# An antibody against the C-terminal surface of VapC

Near its C-terminus, the bacterial ribonuclease VapC presents a short, charged helix followed by a long loop that mixes exposed backbone, aromatic rings and lysines. Here we compare variants of an antibody Fv designed to cover that surface. All structures and changes in binding are computed predictions, and none has been checked by experiment.

Target sequence: MKYYLDTNICIYFLKGQYSQLLNIIMSHSPADIKISSMVKAELLYGAEKSKKKNENLEKVKKFLLPFEIIPFDDKATVEYSVIRAKMEKTGIVIGPNDLIIAATVLSRSGILVTNNEKEFGRIPGLTVENWLFKQKPNPRI

Starting design: VH: QITLKESGPTLVKPTQTLTLTCTVSGFSLTSAVIHWIRQPPGKALEWLGIIYRSGRSGYNAAFMSRLTITKDNSKNQVVLTMNNMDPVDTATYYCARSYSMRDPLEYWGQGTLVTVSS VL: DIQMTQSPSSLSASVGDRVTITCKASQDIEDSLAWYQQKPGKAPKLLIYDASTRATGVPDRFSGSGYGTDFTFTISSLQPEDIATYFCQQYDSPDLTFGQGTKLEIK

The predicted pose of the binder on its target:
Amino acid sequence: MKYYLDTNICIYFLKGQYSQLLNIIMSHSPADIKISSMVKAELLYGAEKSKKKNENLEKVKKFLLPFEIIPFDDKATVEYSVIRAKMEKTGIVIGPNDLIIAATVLSRSGILVTNNEKEFGRIPGLTVENWLFKQKPNPRI
Amino acid sequence: QITLKESGPTLVKPTQTLTLTCTVSGFSLTSAVIHWIRQPPGKALEWLGIIYRSGRSGYNAAFMSRLTITKDNSKNQVVLTMNNMDPVDTATYYCARSYSMRDPLEYWGQGTLVTVSS
Amino acid sequence: DIQMTQSPSSLSASVGDRVTITCKASQDIEDSLAWYQQKPGKAPKLLIYDASTRATGVPDRFSGSGYGTDFTFTISSLQPEDIATYFCQQYDSPDLTFGQGTKLEIK
């Protein structure tokens, strides 16, 4: 199982806001956690605009170091077009960056870890989990 | 038509393990989140936990040490296992469906009363 | 945990009366609140979600309002079939929690 962290989950981890989140992230092999390039872009933007720019850039770089960055590539563009068309037919509004994140995850058959289930949970075919709930350690396999 | 039905023993002795099965119909377990909720007689509802579409489970902190939720998508079944039952665990146990964790519980099973006594 | 406090715990009213039940959250839950009706021996039934939206098939006499921490559920004209216990529930954040319930009886 490959888990993609959304931007807000990464921010919660970096701020230490939820002890259970730290525990569940650290219980996974780094190879099983992925970061979309759009999430990386949003984290770097947040650090660039902050008052403690250099300190926050360093925190973001350290956080990302063990995880593979997954690009918005040709496979993801196909998923983007499909989900955007479907969501527009239903009148459900999804943020443009969130569509790119979802498409990246869908193109790799991943699981998106998010607390924004009201938005991401409405995307057809996208599997989501919310790691802010307390969970038992997942057995490997 | 969407349905959920709880099944399992109605009488359990203290210290024993309870196993309940929620059998669903009219939807795929890959498309919905299933919750377990219980209600002691005359008391408030207590949320026990969830199982996501992926098979990952989340639990109420008060029950986490005794509680396991699993599912078999091909059998349309969600299974609750609760260890070390005590008379205070006497309750009606429900499974319920929501679209996500942060959505209302739109569909409920009829519930099954589990009595824990010596 | 977010505590949900309902008021009153029991209520007796006449057919045709306006009934009001309140629910207070211990922290801001925006509009992530549902109201359920539970008749004796039956599972809860969803009436209102997102604080104010009626579920499909729910009669117009049932309504909800509120945002943040203070929520109100109203039956505009009580009917005999409305005898039940009513619960609020928050689904903003873990662990999901219910109010203790309000038992409604007809005089």

Antibody residues carry a VH or VL prefix, and unprefixed residues belong to the target. Numbering is sequential along each chain. Every step mutates the template, meaning the best design so far.

## CDR-L3, CDR-H3 and their neighbors

Step 1 is VL P94S, at a CDR-L3 proline that rests against L132 and F133. Predicted affinity falls, and the antibody can no longer be placed reliably on the target. A small, polar serine probably offers less to this hydrophobic patch and may also loosen the loop.

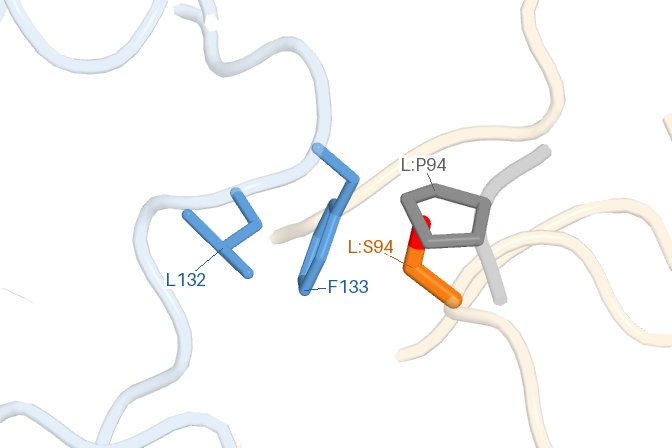
VL P94S beside L132 and F133, with the old side chain gray, the new one orange and target residues blue. In every panel, a dashed line is a polar contact in that particular model; a bond that most other predictions lack is treated as absent in the text.

Step 2, VH Y99F, removes the hydroxyl from a CDR-H3 tyrosine that lies against G121 and R122 and hydrogen-bonds to the G121 backbone. Predicted binding is essentially unchanged, so the template stays. The ring keeps its packing, and a new hydrogen bond from VH Y52 to E117 may offset the lost one.

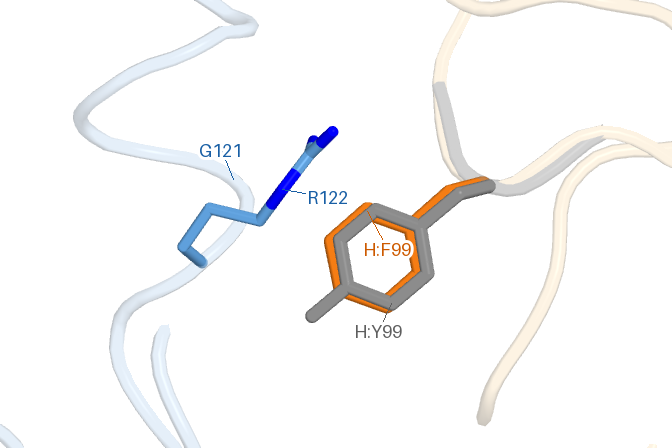
VH Y99F next to G121 and R122.

Step 3 combines VH S100D, VH M101Y and VL L96R. The serine touches E117, the methionine bonds to E117 through its backbone, and both methionine and leucine contact F133. The combination is expected to hurt binding, and no dependable complex emerges. An acid beside E117 and a charge against F133 are both plausible causes.

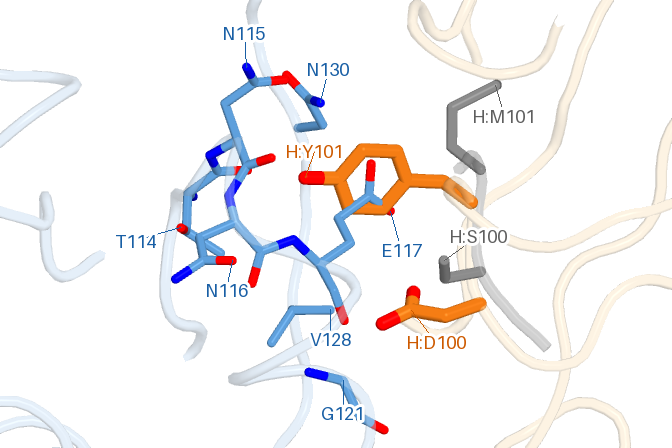
An overlay of VH S100D and VH M101Y near N115, E117, V128 and N130.

In step 4, VH S54E and VL S32Q replace serines that hydrogen-bond to E129 and K118, respectively. The variant is a poorer predicted binder, with an uncertain position on the target. Repulsion between the new glutamate and E129 is a reasonable suspect, though the glutamine could contribute.

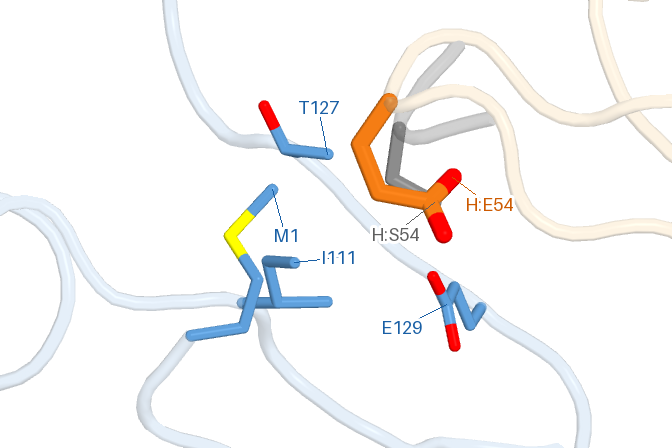
An overlay of VH S54E near M1, I111, T127 and E129.

Step 5 makes VH S100N alone, at the serine touching E117. Predicted affinity rises sharply, and this becomes the template. The asparagine hydrogen-bonds to the backbone of L126 and V128 and sits against V128. Its neutral amide can both donate and accept hydrogen bonds, which likely suits this exposed main chain.

The antibody also shifts. VH T30 reaches M1, VH R53 meets I111 and VH Y52 bonds to E117, while CDR-H2 gives up some contact with Y3 and E129.

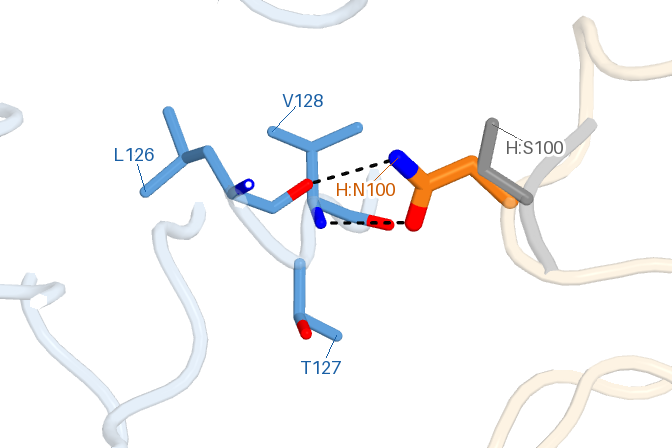
An overlay of VH S100N beside L126, T127 and V128.

## CDR-H2 and the surface around W131

Step 6 brings together VH R56T, VH Y99S and VL E30A. In the shifted template, the arginine lies across I24, W131 and Q135 and hydrogen-bonds to S27, H28 and the I24 backbone. The tyrosine bonds to T127 and the G125 backbone, and the glutamate forms a salt bridge with R122.

Predicted binding is reduced. The threonine retains only W131, and the other two new residues make no lasting contact. The cost may be spread across all three shortened side chains.

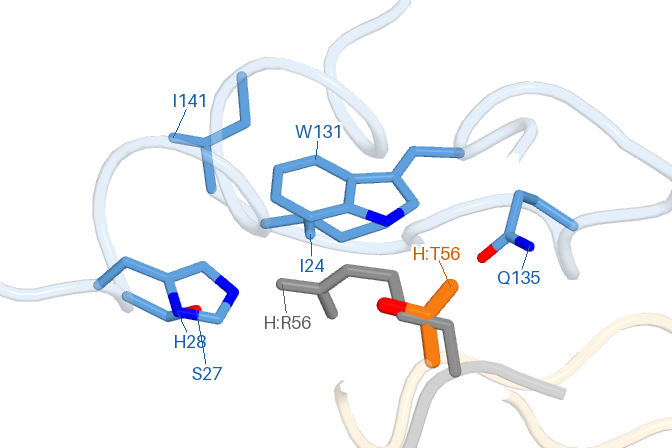
VH R56T with I24, S27, H28, W131 and Q135.

Step 7 pairs VH R56V, at that same arginine, with VH S57G, at a serine that only grazes F133, K134 and Q135. Predicted binding is improved, and both mutations carry forward. The valine nestles against I24 and W131, while the glycine backbone hydrogen-bonds to Q135. A compact hydrophobic group beside a flexible residue may fit this patch well, but their contributions cannot be separated.

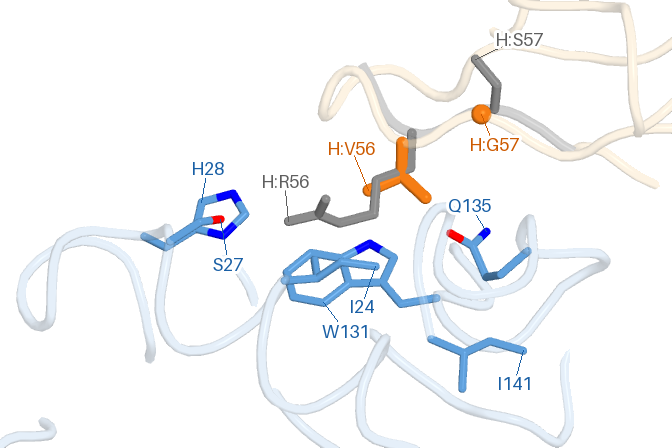
VH R56V and VH S57G near I24, W131 and Q135.

Step 8 tries VH S54L and VH M101K. The serine touches Y3 and W131 and bonds to E129 through both hydroxyl and backbone, while the methionine contacts E117 and F133. Predicted affinity falls steeply. The leucine meets Y3, H28 and W131 but loses the E129 bonds, and the lysine keeps the methionine's partners. Lost hydrogen bonding, a charge beside F133, or both could be responsible.

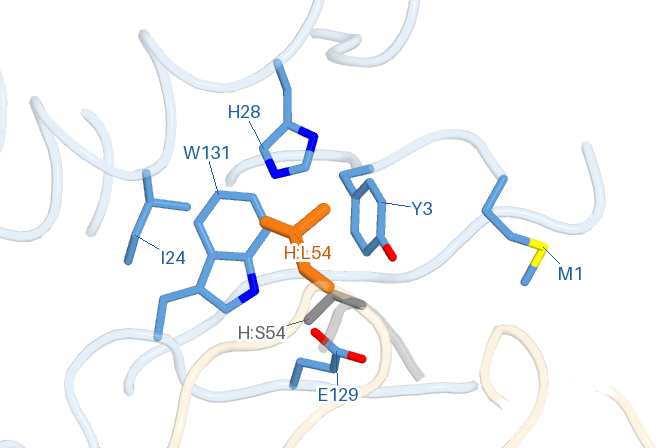
VH S54L among Y3, H28, E129 and W131.

Step 9 consists of VH Y52R, VH M101Y and VL P94E. All three original residues touch F133. The methionine also meets E117, and the tyrosine lies along E129 and N130, bonding to E117 and the N130 backbone.

This variant scores far below the template in predicted binding. The arginine keeps E129 and the N130 bond but loses E117 and F133, while the other two touch only F133. Weaker engagement of E117 and an acid against an aromatic ring may both matter.

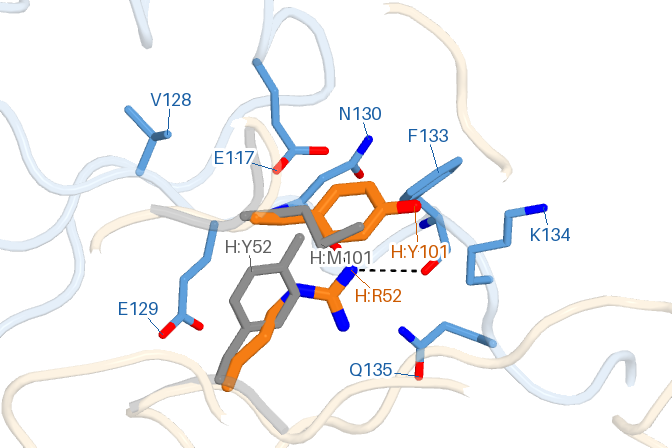
VH Y52R and VH M101Y near E117, E129, N130 and F133.

## CDR-H3 and the surface around E117

Step 10 introduces VH Y99F, VH R102W and VH D103H. The tyrosine bonds to G125 and T127, the arginine lies against E117 and the like-charged K118, and the aspartate has no stable partner. The result is a better predicted binder and becomes the template.

The tryptophan covers E117, K118 and F133 and hydrogen-bonds to E117. The histidine bonds to the G121 backbone, and the phenylalanine rests on G125. Broader packing and relief of charge repulsion probably help, though no single mutation can claim the gain.

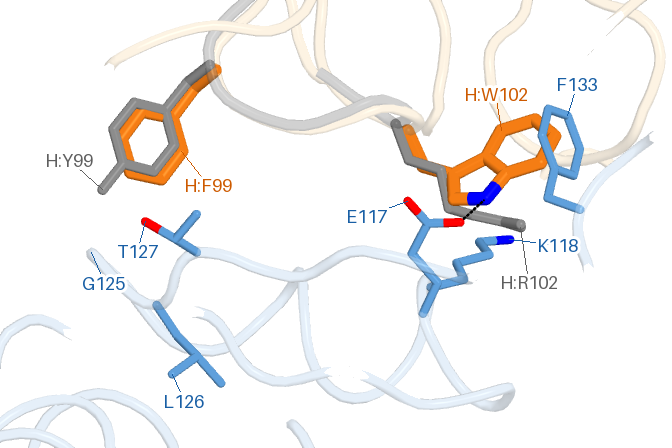
VH R102W and VH Y99F with E117, K118, G125, T127 and F133.

Step 11 applies VH V56R, VH M101P and VH H103D. These replace the valine on I24 and W131, the methionine on E117 and F133, and the histidine bonded to G121. Predicted binding is greatly reduced, with no trustworthy model of the complex. Proline may distort CDR-H3, and the two reversions may undo useful contacts.

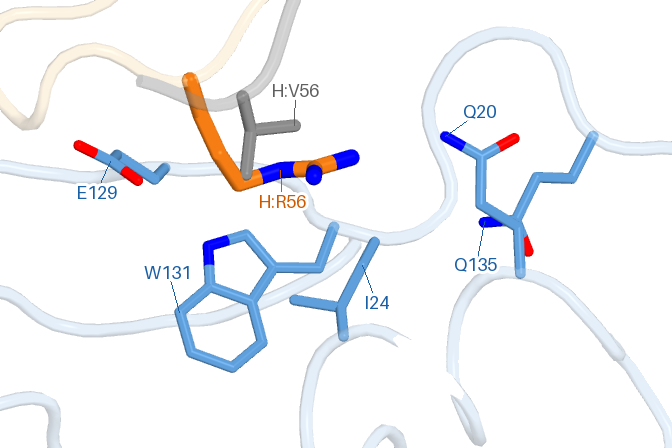
VH V56R near Q20, I24, W131 and Q135.

Step 12 tests VH Y52E, VH F99Y and VH H103V. The tyrosine engages E117, E129 and N130, the phenylalanine touches G125, and the histidine bonds to G121. The set is expected to hurt binding badly, and the antibody's placement is unresolved. A glutamate between two target acids is a likely problem, and valine cannot reproduce the histidine's side-chain hydrogen bond.

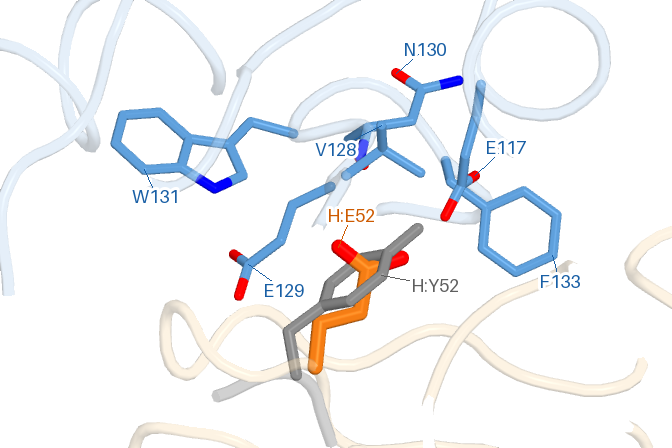
An overlay of VH Y52E near E117, E129, N130 and F133.

In step 13, the mutations are VH V56R, VH N100S and VL D92F. The valine contacts I24 and W131, the asparagine bonds to L126 and V128, and the aspartate holds K118 through a salt bridge and a backbone hydrogen bond. Predicted affinity falls a long way, leaving no reliable structure to inspect. Losing the asparagine probably matters, given step 5, and phenylalanine cannot form the salt bridge.

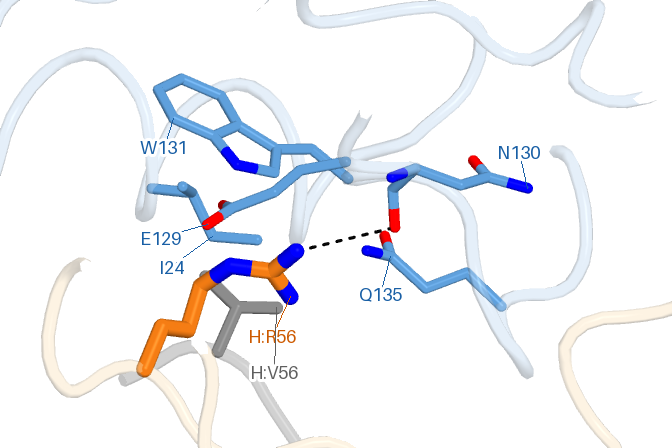
VH V56R beside I24, E129, W131 and Q135.

## The edge near the target's N-terminus

Step 14 is VH R53S, at an arginine that stretches over I111 and T127 and bonds to E129 through its backbone. In predicted binding, it scores below the template. The serine keeps that bond and adds a side-chain bond to E129, but loses the packing. This suggests that the arginine's reach is worth more than the extra polar contact.

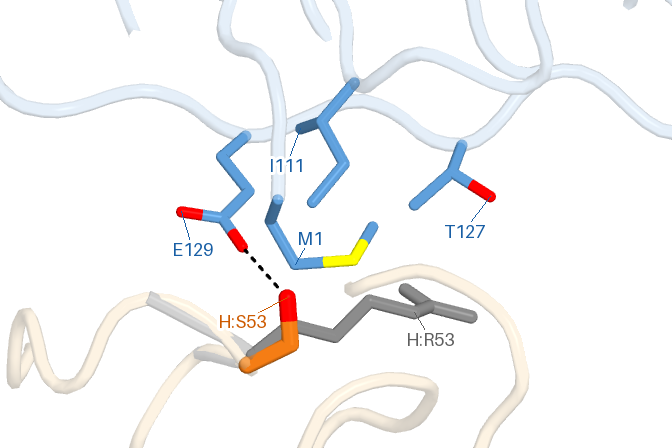
VH R53S with M1, I111, T127 and E129.

Step 15, VH T30M, lengthens a CDR-H1 residue that touches M1. Predicted affinity stays about level, and the threonine is retained. The new methionine also contacts M1, as VH R53 now does, so extra packing on this possibly mobile terminus seems to add little.

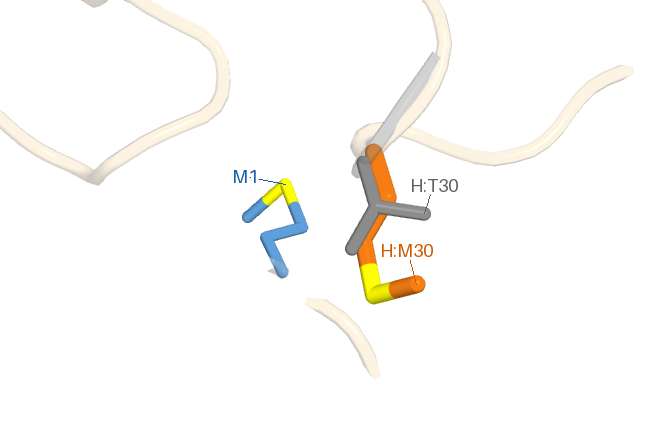
VH T30M next to M1.

Step 16 combines VH T30L, VH V56I and VH M101Y. The threonine touches M1, the valine I24 and W131, and the methionine E117 and F133. The variant is a much poorer predicted binder. Its placement is too uncertain for contacts to explain why, although larger side chains could crowd the interface.

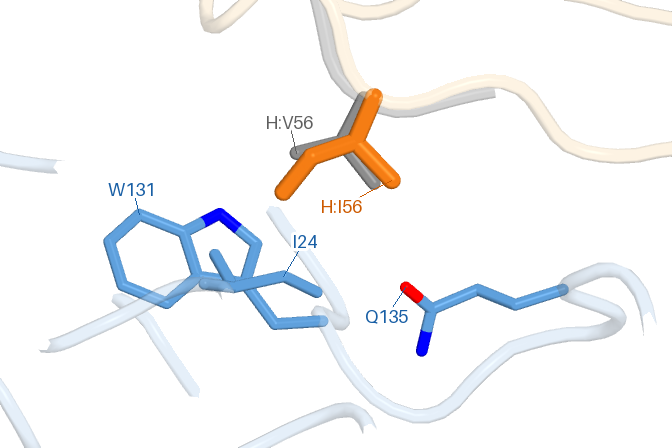
VH V56I near I24, W131 and Q135.

## The whole interface

The best design is the template from step 10, with predicted binding far above that of the start. It carries VH R56V, VH S57G, VH Y99F, VH S100N, VH R102W and VH D103H, with VL unchanged.

Final design: VH: QITLKESGPTLVKPTQTLTLTCTVSGFSLTSAVIHWIRQPPGKALEWLGIIYRSGVGGYNAAFMSRLTITKDNSKNQVVLTMNNMDPVDTATYYCARSFNMWHPLEYWGQGTLVTVSS VL: DIQMTQSPSSLSASVGDRVTITCKASQDIEDSLAWYQQKPGKAPKLLIYDASTRATGVPDRFSGSGYGTDFTFTISSLQPEDIATYFCQQYDSPDLTFGQGTKLEIK

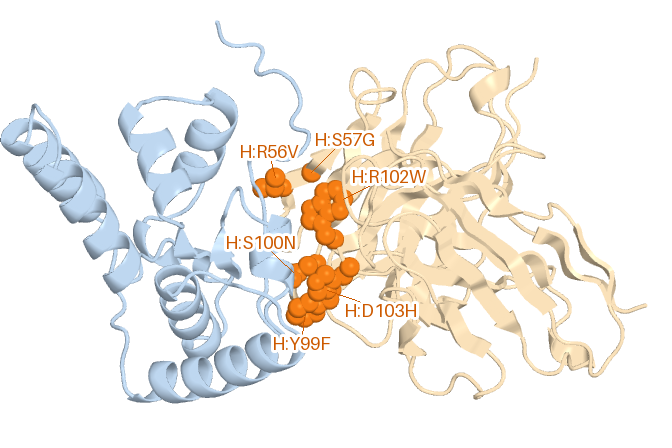
The final complex, with the target pale blue, the antibody pale orange and side chains that differ from the start as orange spheres.

The predictions favor a binder that hydrogen-bonds along the target's C-terminal loop and covers the hydrophobic patches beside it. The clearest preference is for an amide at VH 100, facing the L126 and V128 backbone. Single mutations also support a long arginine at VH 53 over I111 and, in the starting arrangement, proline at VL 94.

Combined mutations give less direct support to tyrosine at VH 52, a small hydrogen-bonding serine at VH 54, and valine and glycine at VH 56 and VH 57. At the helix, they favor methionine, tryptophan and histidine at VH 101 to VH 103, with an acid at VL 92 opposite K118. VH 30 tolerates methionine, and VH 99 appears to accept either tyrosine or phenylalanine.

The predictions argue against acids facing E117 or E129, new charges against F133, and trimming away packing on I111. Replacing VH M101 also calls for caution: every variant that does so is a poorer predicted binder, although none changes it alone.